# Designing a Nanobody Against an Arcobacter DUF2867 Protein

The target is a DUF2867 domain-containing protein from an unclassified Arcobacter, and the binder is a nanobody. Residues are numbered sequentially along each chain shown.

Target sequence: MLMNKVNISKTKASQDSLVYNSFNKIDYRDAFKMEYIKDTFQNIDEYAKIYFLSQPTWLRLISMNTISKQKIVDSIKQSNFQIDSNIGSWKIFTRNDKEIVFGDSMGFLDYRFSMRLDKTQTDDIEVSTVIKLNGLMGKYYFAGVRLMHTKFVIISLQNVFNSIK

Starting nanobody: QVQLQESGGGLVQPGGSLRLSCAASGSISSNSIMGWYRQTPGNQRELVATIRYSGTTNYADSLKGRFTISRENAENTVYLQMNSLKPEDTAIYYCKYRVITSDYGILTYWGQGTQVTVSS

Co-folded model of the target and the binder:
């Protein structure tokens, strides 16, 4: 049953987003917003928990280098979403009460992925990606995968919506 | 697995009251949220009210003051008290239950719906 059509908007990260403090030079950035009915999520930690639990095996492998849902569950329990802990391969670099910034480094690029919940008349979800490219290898690698990155982010957001609709 | 049993719908005069109930079977988690949604033909389901295991409630702005959601944790049942009913409240009312299970599932269940009709 379709309650509402999934309405994901491409946008810029909110002006006060922690993601902007990730790198001195940001070579690529994007953000996507999605609106939920008020109180769908208690807080950003609940959104993040649902996000990681909603993804299929192939997406976990591509993004977090693991096929094991149990490893993700264990990571969530051990981290309690605190700074410097990990969810799979994604480290938590910074956070506040409404935003958690995850990320990893692949040598030839560094990335941060922010999950943010603003509680207004709705539950406003914003996810943001910022990338620092390291040398020519980073530039060519990311040029090849840029469109797939955006598709995977959109799919990941759809998966959260479908798990709770 | 959870089953939802809704009851309490029916025909009522404008200004009247109804109390809907929704009993959830199975294990209940502190990570659960229950709620009521309603739908008229040709329209999307809309929020009426939600209540978390903790007792925290939320209401659609237009329904504040007329509708009250409550929860009986011992019976795993949620109630919707609807007062001062108006013809525009006529709809099918659905119970929803969402939980993050101890075995790593995100489970969302909908009831079958109960008809509420407000007419003179």
């Amino acid at each position: 049953m379709l309650m509402n059509k999934v309405n994901i908007s491409k946008t810029k990260a909110s002006q006060d987003s922690l993601v902007y403090n990730s790198f001195n030079k940001i070579d690529y950035r994007d953000a996507f917003k999605m609106e939920y009915i008020k109180d769908t999520f208690q807080n950003i930690d609940e959104y993040a928990k649902i996000y990681f639990l909603s993804q299929p095996t192939w997406l976990r492998l591509i993004s977090m280098n693991t096929i094991s849902k149990q490893k993700i569950v264990d990571s969530i329990k051990q981290s309690n979403f605190q700074i410097d802990s990990n969810i799979g391969s994604w480290k938590i670099f910074t956070r506040n009460d409404k935003e958690i910034v995850f990320g990893d480094s692949m040598g030839f690029l560094d990335y941060r992925f922010s999950m943010r919940l603003d509680k207004t008349q709705t539950d406003d979800i914003e996810v943001s990606t910022v990338i620092k490219l390291n040398g020519l290898m980073g530039k060519y690698y990311f040029a090849g995968v840029r469109l797939m990155h955006t598709k995977f982010v959109i799919i990941s957001l759809q998966n959260v919506f479908n798990s709770i609709k | 697995q959870v089953q939802l049993q809704e009851s309490g719908g029916g025909l009522v005069q404008p200004g009247g009251s109804l109390r809907l109930s929704c009993a959830a079977s199975g294990s209940i988690s502190s990570n659960s949220i229950m709620g009521w949604y309603r739908q008229t033909p040709g329209n999307q389901r809309e929020l009426v009210a939600t209540i978390r295991y903790s007792g925290t409630t939320n209401y659609a702005d237009s329904l504040k003051g007329r509708f009250t959601i409550s929860r009986e944790n011992a019976e795993n049942t949620v109630y919707l008290q609807m007062n001062s009913l108006k013809p525009e409240d006529t709809a099918i009312y659905y119970c929803k239950y969402r939980v993050i299970t101890s075995d790593y599932g995100i489970l969302t269940y909908w009831g079958q719906g109960t008809q509420v009709t407000v007419s003179s």

Every pose and every effect on binding described here was computed from modelled structures, not measured, and should be read as a prediction.

## The second binding loop and its surroundings

The first variant combined three replacements on the binder: N31T in the first binding loop (CDR1), R52K in the second (CDR2) and I106V in the third (CDR3). Its predicted affinity was decreased relative to the parent, the starting nanobody. Two of the changes were conservative: lysine keeps arginine's positive charge, and valine is only slightly smaller than isoleucine. Neither the parent nor the variant had a pose reliable enough to assign contacts, so the drop can't be explained or pinned on any one replacement. The starting nanobody remained the parent.

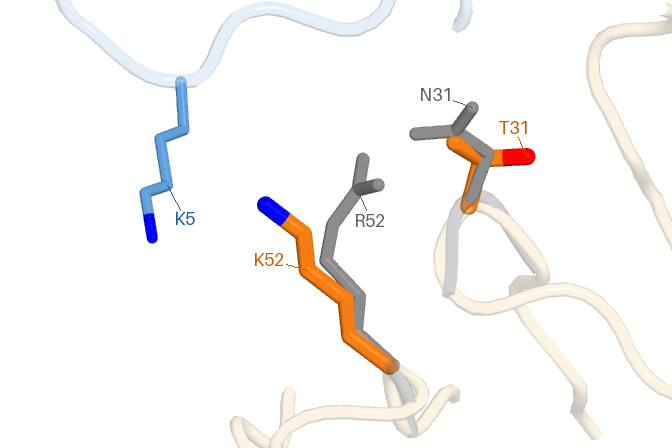
Close-up of R52K and N31T near target residue K5, with the old side chains in gray, the new ones in orange and the target's residue in blue; the old binder is laid onto the new pose. Dashes in these pictures mark polar contacts in a single prediction; the discussion ignores those that don't recur across predictions.

R52I changed the same CDR2 position alone, swapping a long, charged side chain for a greasy, branched one. The replacement was predicted to weaken affinity for the target. There was still no dependable pose on either side of the comparison, so no contact can be named as lost. One plausible inference is that position 52 favors a charged or polar group over a purely nonpolar one. The parent was unchanged.

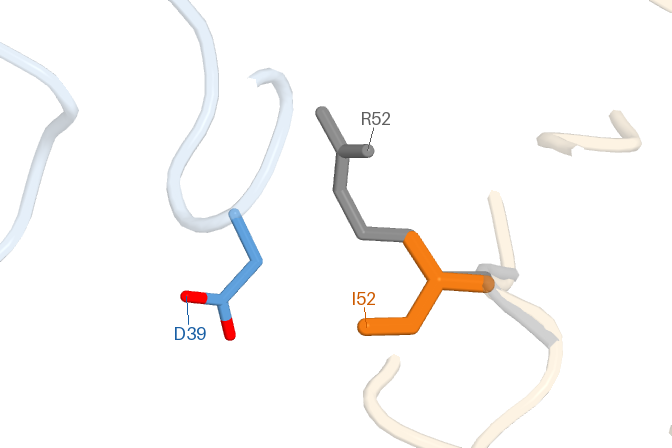
Close-up of R52I near target residue D39, with the old binder laid onto the new pose.

The next variant, R52T+N58Y+Y104D, replaced two CDR2 residues and one in CDR3. Threonine is short and uncharged, tyrosine is much bulkier than asparagine, and aspartate puts a negative charge where an aromatic ring had been. In the models, recognition of the target was poorer. With three changes made at once and no trustworthy contacts before or after, the result doesn't say which of them did the harm. The starting nanobody was kept.

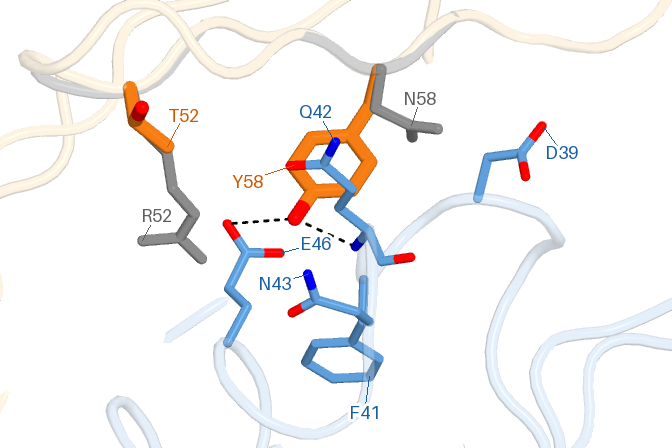
Close-up of N58Y and R52T near target residues D39, F41, Q42, N43 and E46, with the old binder laid onto the new pose.

N58L tested position 58 by itself, trading asparagine's polar amide for a nonpolar side chain of similar size. Predicted binding to the target was impaired. The models again gave no firm contacts for either residue, but the loss of polarity is a reasonable suspect. The parent stayed as it was.

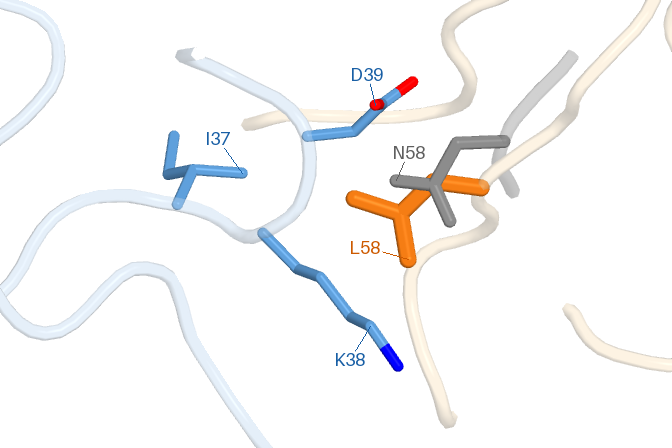
Close-up of N58L near target residues I37, K38 and D39.

T50H altered a residue at the start of CDR2, replacing a small side chain with a larger one whose ring can both pack and hydrogen-bond. Its predicted affinity was greatly increased relative to the parent. Where T50 had no dependable contacts, the H50 side chain was modelled with a hydrogen bond to the backbone of the target's K38, in the loop that runs from I37 to Q42. Histidine's greater reach probably helps it make that bond. T50H became the new parent, and its pose was clear enough for later changes to be judged contact by contact.

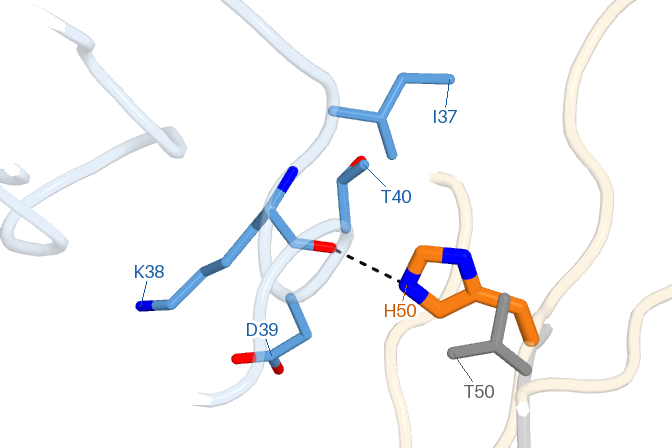
Close-up of T50H near target residues I37, K38, D39 and T40.

## The third loop against the target's helices

I106Y replaced a CDR3 isoleucine that, in the parent, sat against I50 and L53 on one target helix and S163 on another. The change was predicted to weaken affinity severely, and the variant no longer had a dependable pose. Tyrosine is larger than isoleucine and carries a polar hydroxyl, so the likely problem is that it doesn't fit where the compact, nonpolar side chain did. The T50H design remained the parent.

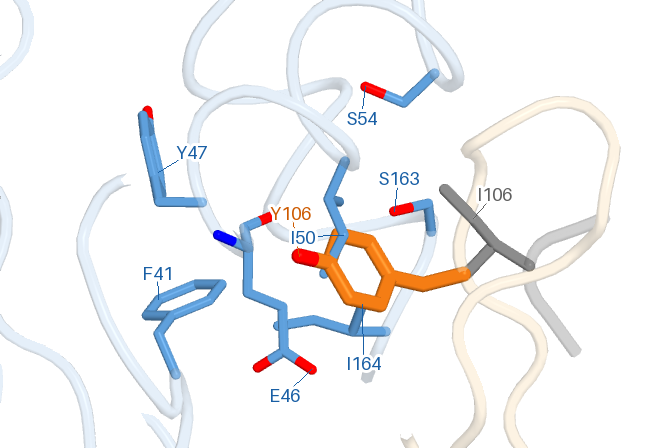
Close-up of I106Y near target residues F41, E46, Y47, I50, S54, S163 and I164, with the variant laid onto the earlier design's pose.

Y104F removed only a hydroxyl group from another CDR3 residue. Modelled recognition of the target was poorer. Yet F104 rested on the same five helix residues as Y104 had: K49, L53, V73, I76 and K77. The one recorded loss was elsewhere, where the binder's Q44 no longer touched the target's L2. The contacts at position 104 therefore don't account for the decline, and the parent was retained.

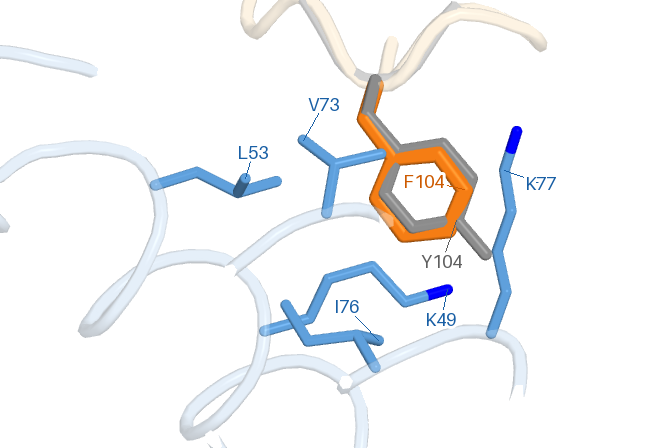
Close-up of Y104F near target residues K49, L53, V73, I76 and K77.

T108V swapped a threonine near the end of CDR3 for a valine of almost the same size but without the hydroxyl. Predicted binding to the target was improved. This came despite a visible cost: T108 had made a side-chain hydrogen bond to the backbone of S163, and V108 could not. V108 did keep the contact with I164, while the binder's W110 lost its contact with the target's M3. A nonpolar side chain may simply be better matched to I164, enough to outweigh the missing bond. T108V was carried forward, joining T50H in the parent.

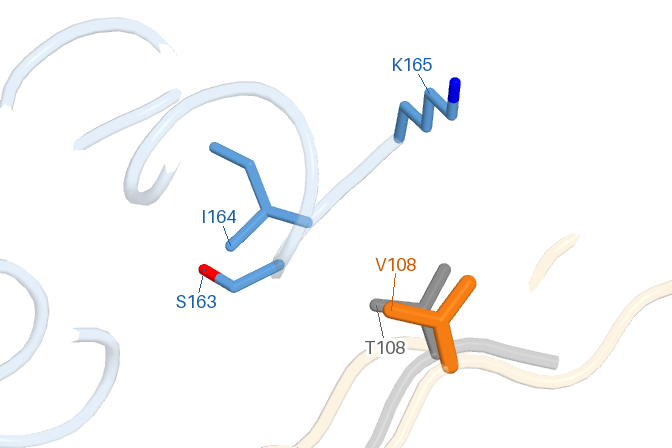
Close-up of T108V near target residues S163, I164 and K165.

## Between the charged loop and the helix groove

R52T returned to position 52, now with a clear view of what the arginine was doing. The replacement brought a large predicted decrease in affinity relative to the parent. R52 had made side-chain hydrogen bonds to the backbone of D39 and T40, lain against Q42 and formed a salt bridge with E46. Threonine is too short and has no charge to replace that set, and the variant lost its dependable pose. The loss of the positive charge opposite E46 is a likely contributor. The parent kept its arginine.

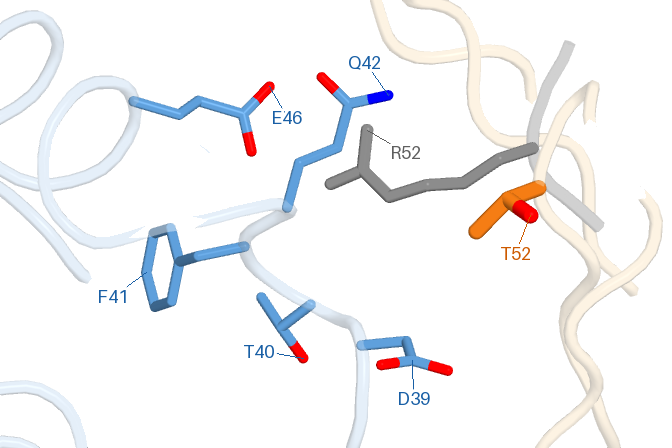
Close-up of R52T near target residues D39, T40, F41, Q42 and E46.

Y104M put a flexible, nonpolar side chain in place of the tyrosine ring. It was predicted to leave affinity for the target about as it was. M104 still covered K49, L53, V73 and K77, losing only I76. Elsewhere, W110 regained its contact with M3, while the binder's N58 lost both its hydrogen bond to the backbone of K38 and its packing against that residue. Methionine's nonpolar bulk seems able to stand in for the ring here. With no clear gain, the variant was not adopted and Y104 stayed in the parent.

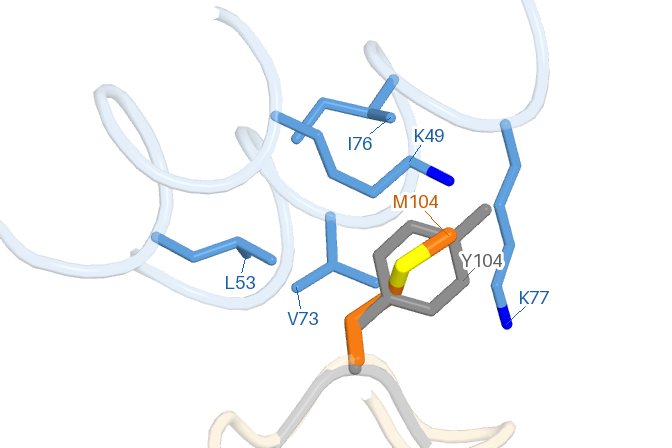
Close-up of Y104M near target residues K49, L53, V73, I76 and K77.

I100Y+Y104F+I106V changed three CDR3 residues that all faced the target's helices. In the models, recognition of the target was far poorer. In the parent, I100 lay on K49 and I50, Y104 spanned K49 to K77, and I106 touched I50, L53 and S163. None of the three new side chains had contacts that could be trusted. Replacing I100 with a larger, more polar tyrosine may have disturbed the packing, but the three effects can't be separated. The parent was unchanged.

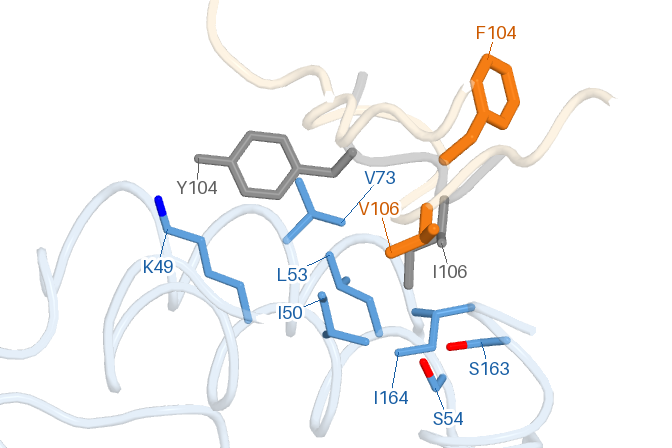
Close-up of Y104F and I106V near target residues K49, I50, L53, S54, V73, S163 and I164.

K96W+Y104W+I106P was another triple replacement in CDR3. Predicted binding to the target was severely impaired. K96's side-chain hydrogen bond to the backbone of I164 was gone, leaving W96 with only slight contact with I164 and K165. W104 left the helix residues that Y104 had covered and merely grazed K69. P106 held on to I50 and S163 and added I164, but lost L53. New contacts, I100 against E46 and a salt bridge from the binder's D103 to the target's K77, did not make up the difference. Tryptophan's size is a plausible cause of the displacement at 104, though the replacements came together. The parent was kept.

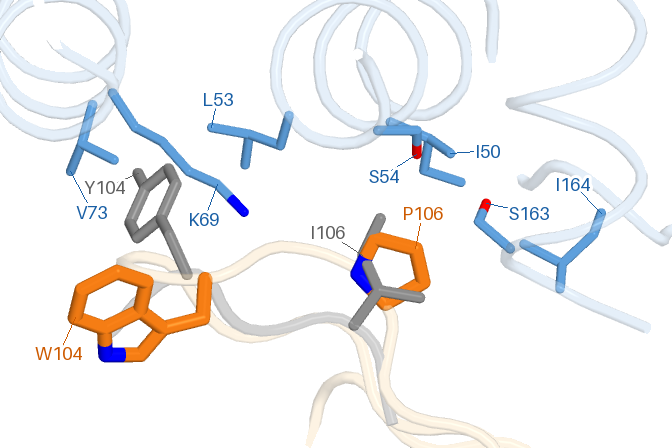
Close-up of I106P and Y104W near target residues I50, L53, S54, K69, V73, S163 and I164.

N58H+Y104M+G105H paired one CDR2 replacement with two neighbors in CDR3. Its predicted affinity was increased relative to the parent. N58's side-chain hydrogen bond to the backbone of K38 disappeared, but H58 lay against both I37 and K38. M104 covered K49, L53, V73 and K77, as it had when tested alone, and W110 again touched M3. Neither G105 nor H105 had a lasting contact with the target. Since Y104M alone had changed little, the gain probably depends on N58H, G105H or the combination, and the broader contact of H58's ring is one possible source. All three replacements were carried into the parent.

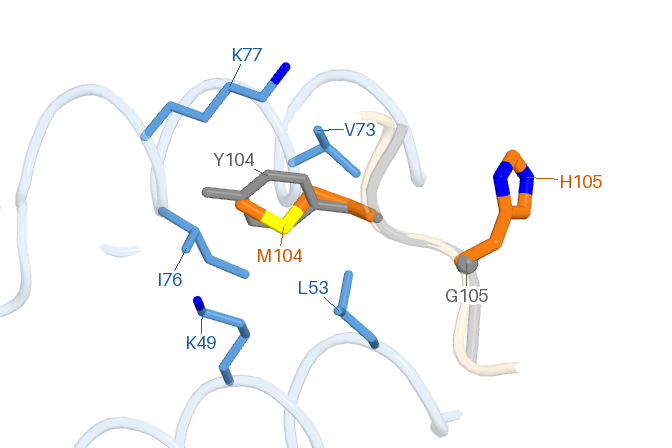
Close-up of Y104M and G105H near target residues K49, L53, V73, I76 and K77.

## The arginines at 52 and 98

R52S placed a small, uncharged side chain at position 52 in the updated parent. The replacement was predicted to weaken affinity for the target sharply. S52 made no lasting contact, so the hydrogen bonds to the backbone of D39 and T40, the packing on Q42 and the salt bridge with E46 all went. The binder's edge shifted too: Y37 moved from M3 to L2, Q44 gained a hydrogen bond and packing with N4, and W110 lost M3. Those new contacts evidently didn't compensate, most likely because serine lacks arginine's charge and length. R52 stayed.

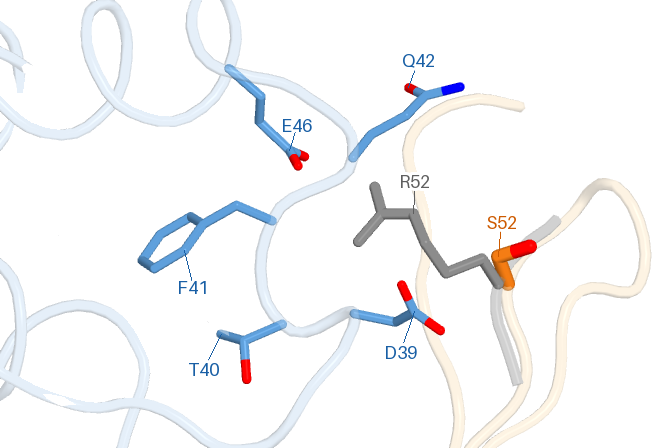
Close-up of R52S near target residues D39, T40, F41, Q42 and E46.

R98G stripped the side chain from an arginine in CDR3. Modelled recognition of the target was poorer. R98 had formed a side-chain hydrogen bond to the backbone of T40, a salt bridge with E46 and a contact with I164; G98 made no lasting contact at all. Glycine has no side chain to offer the negative charge of E46, which probably explains much of the loss. The parent kept R98.

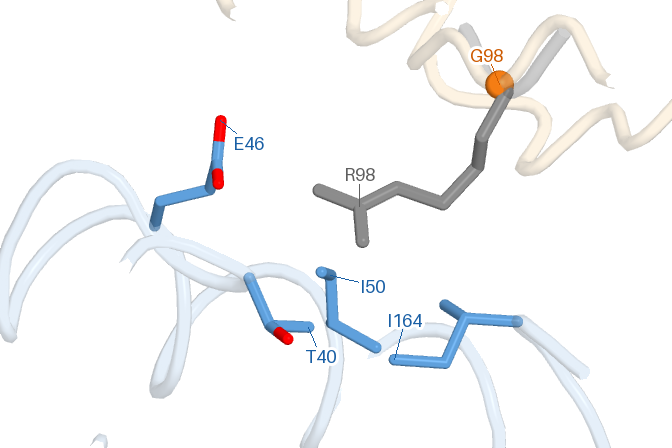
Close-up of R98G near target residues T40, E46, I50 and I164.

The overall best design was therefore the starting nanobody with T50H, N58H, Y104M, G105H and T108V. It was predicted to bind far better than the start, through a confidently modelled interface.

Final nanobody: QVQLQESGGGLVQPGGSLRLSCAASGSISSNSIMGWYRQTPGNQRELVAHIRYSGTTHYADSLKGRFTISRENAENTVYLQMNSLKPEDTAIYYCKYRVITSDMHILVYWGQGTQVTVSS

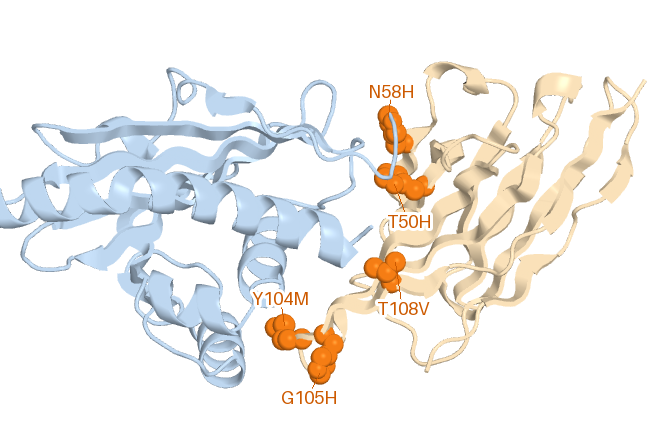
The whole final complex, with the target in pale blue, the binder in pale orange and the side chains that differ from the start shown as orange spheres.

## What this target wants from a binder

The predictions favor a binder that grips the target's I37–Q42 loop with polar and charged side chains while laying nonpolar ones across the nearby helices.

On the loop side, position 52 has the clearest requirement. Arginine reaches D39, T40, Q42 and E46 at once, and isoleucine, threonine and serine were each predicted to be worse when tested alone. Lysine was tried only alongside other changes, so its own effect is unknown. R98 plays a related role, also pairing with E46, and removing its side chain was unfavorable. Two arginines around one glutamate make this acidic spot worth preserving contact with.

Histidine at position 50 gave a large predicted gain, with a hydrogen bond to the backbone of K38. At position 58, leucine alone looked unfavorable, while histidine appeared in a better combination, where its own share remains uncertain. The same doubt applies to H105, which has no lasting contact to explain a benefit.

On the helix side, position 106 appears to want a compact, nonpolar side chain against I50, L53 and S163. Tyrosine was strongly disfavored there; valine and proline appeared only in losing combinations, so neither can be judged separately. I100 fills a similar role on K49 and I50, though its only replacement was also part of a group. Position 104 accepts tyrosine or methionine, but phenylalanine was predicted to be worse for reasons the contacts don't reveal, and tryptophan lost the site in a triple variant. Position 108 favors valine, which rests on I164, over threonine, even at the price of a hydrogen bond.

The predictions advise against giving up the arginines at 52 and 98, or putting a bulky tyrosine at 106. They also caution against counting contacts alone: T108V lost a hydrogen bond and was still expected to bind better, while Y104F kept its packing and was expected to bind worse.